Nanobody variants against a DUF1801 domain-containing protein

The target is a DUF1801 domain-containing protein from Flavobacteriales: MNFELEKQWRALQKKLGEKIGETPEINSILFVIGLQELNIEFNKLTKDQKVEVMHIGLCVIFTPQGYYKPIGRDQDGWIHFDTVKKFPKLDADEQEEIIKEAIVEYYEA

Starting nanobody, numbered sequentially along the chain: QLQLVESGGGLVQAGGSMRLSCAASRNIAGIEVGWHRQAPGKQRELVAKILAGRTYYADSVKGRFTISRDNTKNTVYLQMNSLKVEDTAVYYCAAFEFGSLRYYWGQGTQVTVSS

All structures and outcomes here are computed predictions, with no experimental measurement behind them.

With G99L, the predicted association of this binder with the target seems to improve. Gly99 in CDR3 only grazes target Gln95, whereas leucine has a side chain to lay against target Asn27. Binder Tyr103 also gains a hydrogen bond to the target backbone, while Tyr56 loses one. The added packing may account for the gain, and this variant becomes the parent.

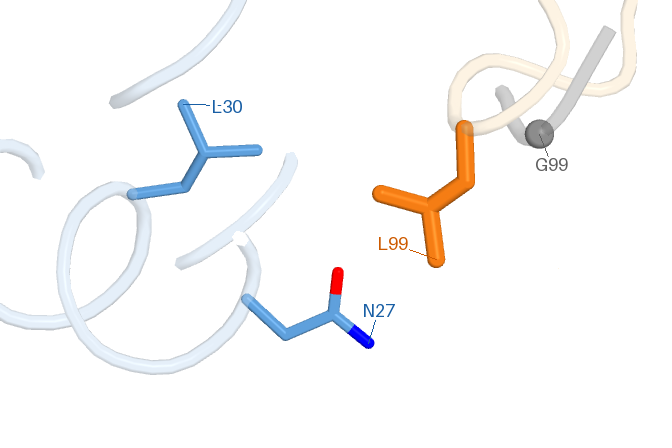
G99L, with the old side chain in gray, the new one in orange and target Asn27 and Leu30 in blue. Dashes in these pictures mark polar contacts in a single prediction; the text follows the consensus of the predictions, so the two can differ.

Here's the takeaway for I31L with R102E: predicted binding deteriorates. Position 31 in CDR1 has no lasting target contact before or after. In CDR3, Arg102 skims target Leu90, Asp91, Ala92 and Gln95, and glutamate skims only Leu90. A negative charge near Asp91 may be unfavorable, though the swaps cannot be judged separately. The parent stays.

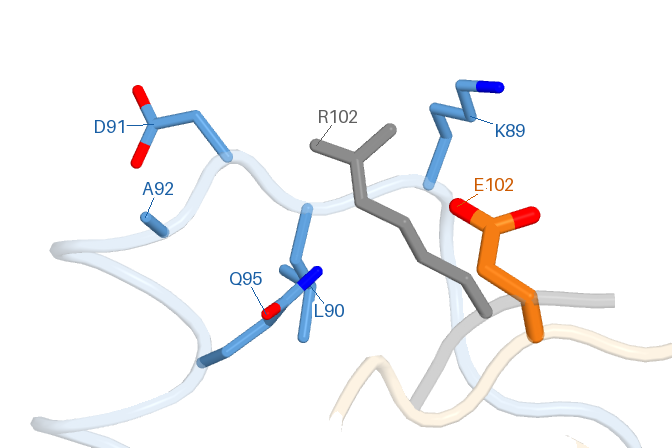
R102E beside target Leu90, Asp91, Ala92 and Gln95.

Consequence of A29G with L101I: greatly weakened binding in the model. Position 29 in CDR1 stays off the target. Leu101 in CDR3 nestles against target Phe62, Phe87 and Ile99, and isoleucine loses Phe62. Its branch near the backbone may fit this hydrophobic patch poorly, but glycine could also loosen CDR1. Neither swap is kept.

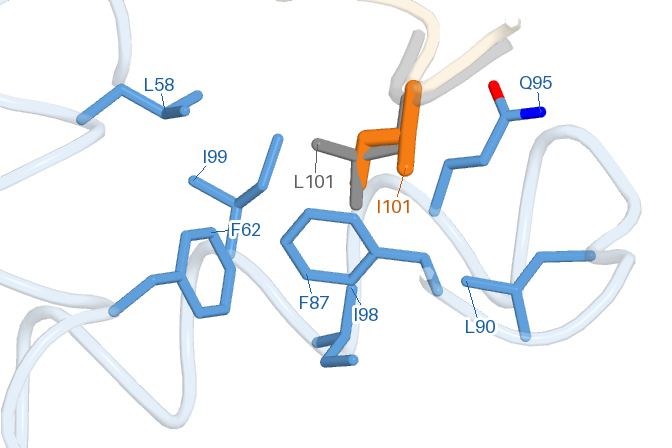
L101I among target Leu58, Phe62, Phe87 and Ile99.

With F96I, the modelled association seems to hold. Phe96 in CDR3 rests on target Phe87, while isoleucine only brushes target Tyr68 and Thr83. Either the ring contributes little or new packing elsewhere, such as binder Lys49 on target His80, compensates. The parent keeps phenylalanine.

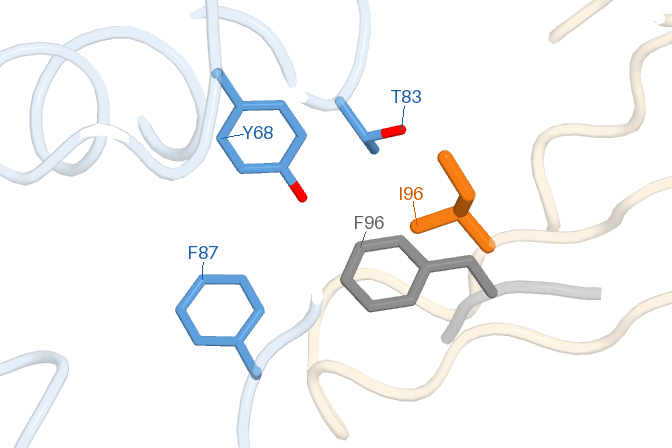
F96I near target Tyr68, Thr83 and Phe87.

The takeaway for S100T with Y103T: predicted binding deteriorates sharply. In the parent, these CDR3 residues hydrogen-bond to target Gln95 and the backbone of target Phe87, respectively. The variant cannot be placed reliably on the target, so its contacts offer no explanation. Two β-branched threonines might distort the loop, and both are discarded.

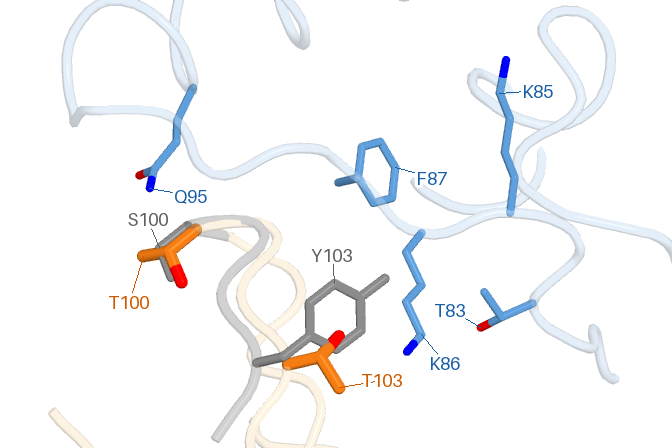
S100T and Y103T with target Lys86, Phe87 and Gln95.

Predicted consequence of G53K: strengthened binding. This CDR2 position keeps its backbone hydrogen bond to target Glu52, and the lysine now lies against target Asp48 and forms a salt bridge with it. Binder Tyr56 also recovers its hydrogen bond to the backbone of target Ile71. A positive charge plausibly suits this acidic stretch of helix, and the variant becomes the parent.

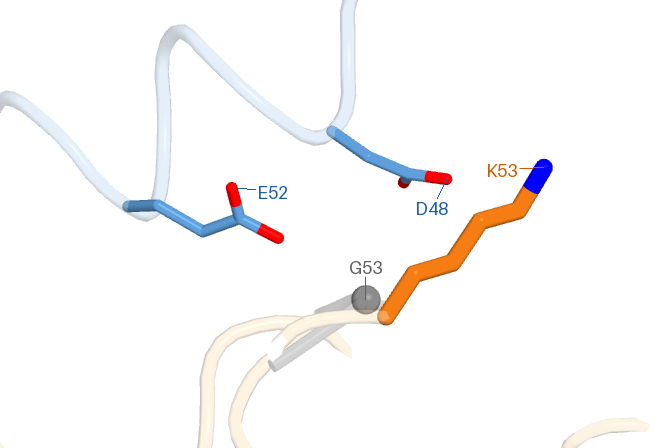
G53K beside target Asp48 and Glu52.

With R54F, the computed association seems to deteriorate severely. Arg54 in CDR2 forms salt bridges with target Glu52, Asp74 and Asp76 while leaning on Trp78 and His80. Phenylalanine yields no dependable binding geometry, probably because a neutral ring cannot pair with that cluster of carboxylates. Arginine stays.

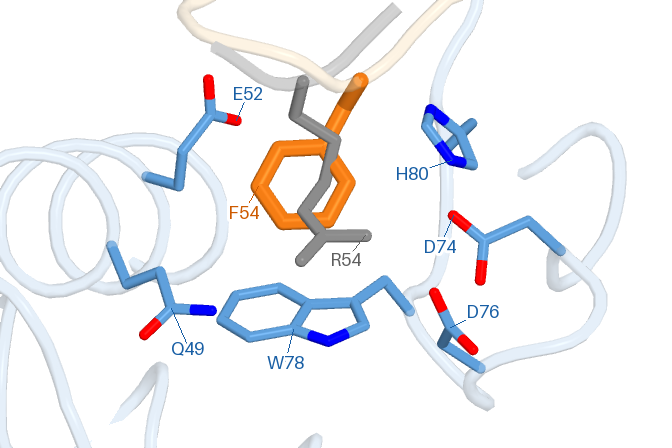
R54F amid target Glu52, Asp74, Asp76, Trp78 and His80.

Here's the takeaway for Y103F: predicted binding holds steady. Binder Tyr103 touches target Thr83, Lys86 and Phe87, and phenylalanine retains only Thr83. The hydroxyl and the lost packing therefore appear to matter little in this parent, which goes forward unchanged.

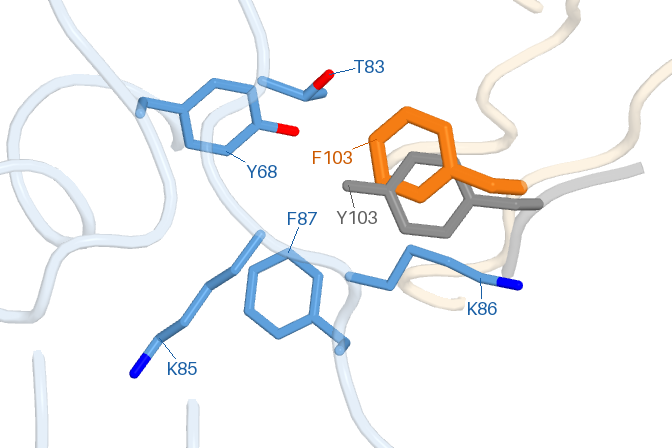
Y103F alongside target Thr83, Lys86 and Phe87.

Consequence of L51Y: much weaker predicted binding. Leu51 in CDR2 sits against Val51 and His55 on a target helix. With tyrosine, no trustworthy complex emerges, suggesting that the longer, rigid ring does not fit the space leucine fills. The swap is dropped.

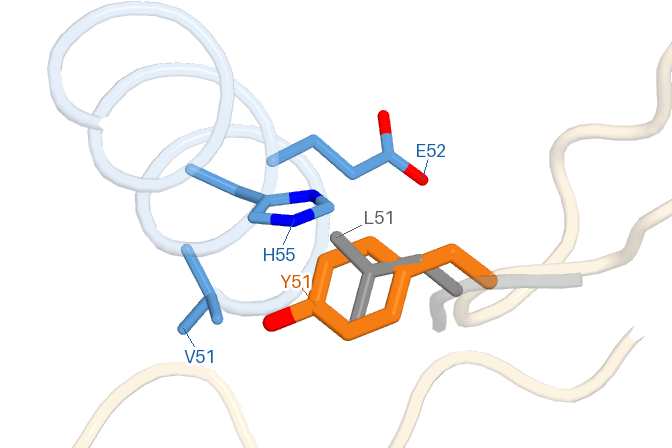
L51Y facing target Val51, Glu52 and His55.

With F96L, the association seems to hold in the prediction. Binder Phe96 contacts target Tyr68 and Phe87 in this parent, and leucine keeps Tyr68 alone. As with isoleucine earlier, an aliphatic side chain appears adequate without offering an advantage. Phe96 remains.

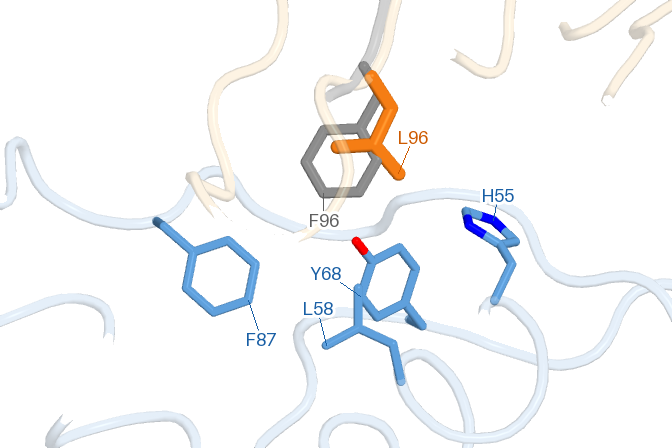
F96L with target His55, Leu58, Tyr68 and Phe87.

The takeaway for R54G with Y56L: modelled binding deteriorates drastically, and no reliable placement is found. Glycine removes binder Arg54's charged side chain. Leucine replaces a CDR2 tyrosine that lies on target Ile71 and His80 and hydrogen-bonds to the Ile71 backbone. Given R54F, losing arginine could be enough, leaving the cost of Y56L unknown. The parent stands.

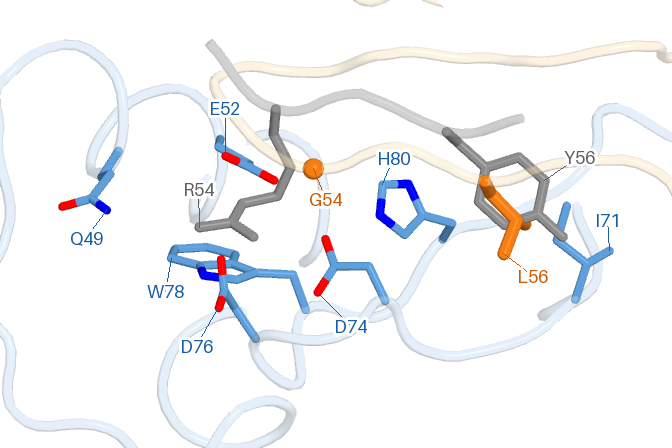
R54G and Y56L with target Glu52, Ile71, Asp74, Asp76 and His80.

Computed consequence of L101M: greatly weakened binding. Binder Leu101 fits against target Leu58, Phe62, Phe87 and Ile99. Methionine adds Gln95 and Ile98 but gives up Leu58. Binder Phe98 also loses target Leu58, and the backbone hydrogen bond to target Gln95 moves from binder Ser100 to Leu99. The longer chain may displace the loop, so shape seems to matter more than reach. Leucine is retained.

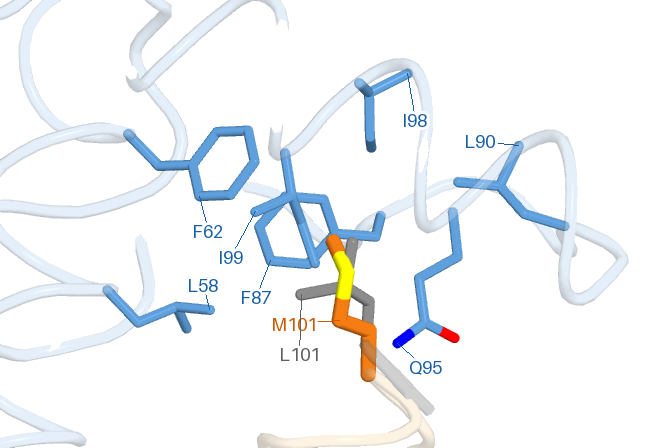
L101M among target Leu58, Phe62, Phe87, Gln95, Ile98 and Ile99.

With A52L, the predicted association seems to improve. Ala52 in CDR2 touches target Asp48 and Glu52, while leucine lies against Asp48 and Val51, taking over the valine contact from binder Leu51. Better coverage of this nonpolar spot on the helix may explain the gain. The swap joins the parent.

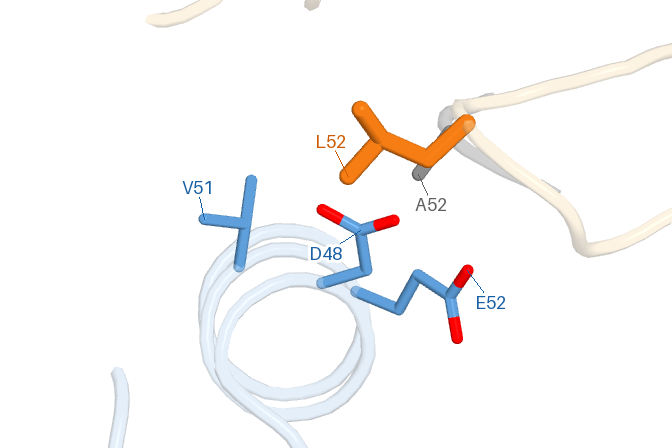
A52L against target Asp48, Val51 and Glu52.

Here's the takeaway for L52A with K53S: binding is predicted to deteriorate. Back at alanine, binder position 52 loses target Val51. Ser53 keeps the backbone hydrogen bond to target Glu52 and touches Asp48, but cannot form lysine's salt bridge. Each swap removes a feature of an earlier gain, so both probably contribute. The parent keeps Leu52 and Lys53.

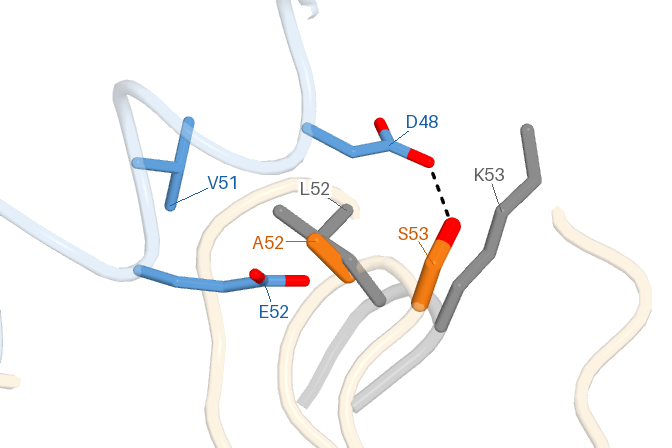
L52A and K53S beside target Asp48, Val51 and Glu52.

Consequence of E32Q with Y103S: strengthened binding in the model. Glu32 in CDR1 grazes target His55, and glutamine makes no persistent contact. Binder Tyr103 hydrogen-bonds to target Tyr68 and rests on Thr83 and Phe87, whereas serine merely brushes Lys86. New hydrogen bonds link binder Lys49 to target His80 and binder Arg102 to the backbone of target Leu90. These bonds, or less negative charge facing an acidic surface, may help, but neither swap can be credited alone. Both enter the parent.

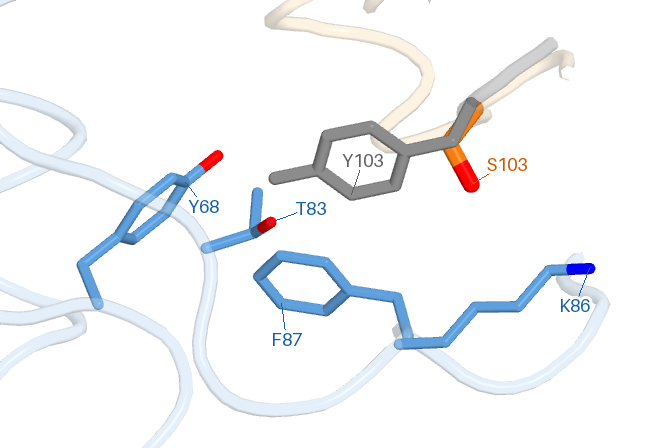
Y103S near target Tyr68, Thr83, Lys86 and Phe87.

With F98H, the modelled association seems to deteriorate. Either ring at this CDR3 position contacts target His55 and Leu58, but the more polar histidine may be a poorer partner for leucine. Although binder Gln32 gains a hydrogen bond to target His55, Lys53 loses its salt bridge to target Asp48 and Arg54 its backbone hydrogen bond to target Glu52. Phe98 stays.

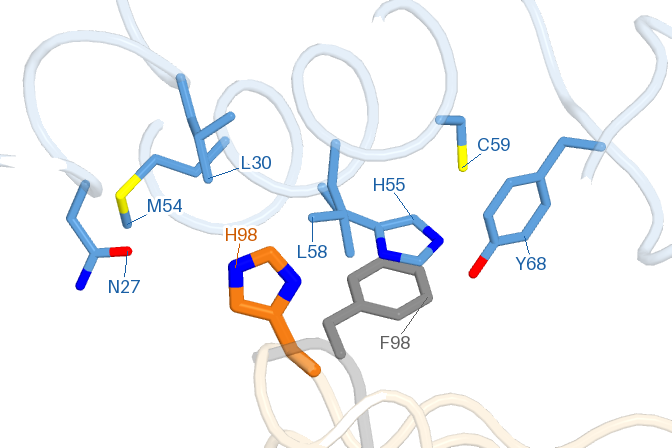
F98H with target Leu30, His55 and Leu58.

The takeaway for R54Y: predicted binding deteriorates steeply, leaving no convincing bound arrangement. Tyrosine can hydrogen-bond, but it lacks the charge that binder Arg54 offers target Glu52, Asp74 and Asp76. The phenylalanine and glycine variants share that lack, making it the likely cause. The swap is not kept.

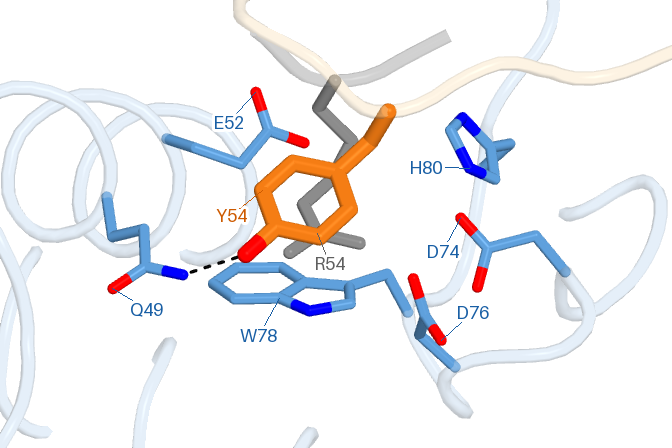
R54Y amid target Glu52, Asp74, Asp76, Trp78 and His80.

The best design overall carries E32Q, A52L, G53K, G99L and Y103S, and is predicted to bind far better than the starting nanobody, with a confidently modelled interface.

Final sequence: QLQLVESGGGLVQAGGSMRLSCAASRNIAGIQVGWHRQAPGKQRELVAKILLKRTYYADSVKGRFTISRDNTKNTVYLQMNSLKVEDTAVYYCAAFEFLSLRSYWGQGTQVTVSS

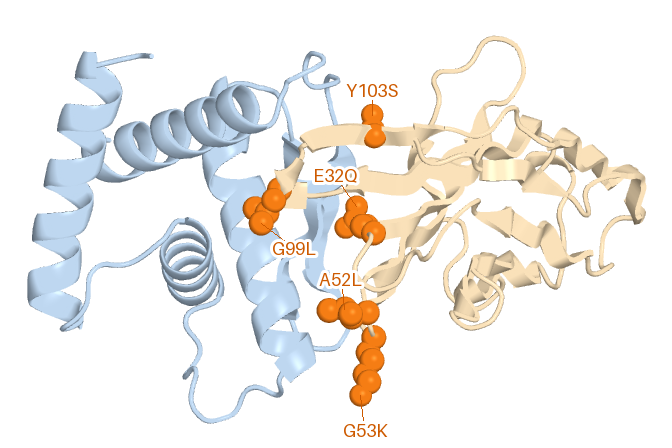
The final complex, with the target in pale blue, the binder in pale orange and the side chains changed from the start as orange spheres.

Against this target, the predictions favor a CDR2 that combines positive charge with aliphatic packing. Binder Arg54 pairs with target Glu52, Asp74 and Asp76, and binder Lys53 with target Asp48. Leucines at binder positions 51 and 52 cover the target helix around Val51 and His55. Binder Lys49 and Tyr56 meet target His80, though neither is varied alone.

In CDR3, they favor leucine at 101 for the patch of target Leu58, Phe62, Phe87 and Ile99, and phenylalanine at 98 against target His55 and Leu58. Leucine is preferred to glycine at 99, although its contact with target Asn27 does not persist in the final model. Binder position 96 accepts phenylalanine, leucine or isoleucine, and 103 can be as small as serine, at least alongside Gln32.

The predictions argue against a neutral residue at binder position 54, tyrosine at 51, histidine at 98 and methionine at 101. Isoleucine at 101, glutamate at 102 and threonines at 100 and 103 are also suspect, though the evidence comes only from paired swaps.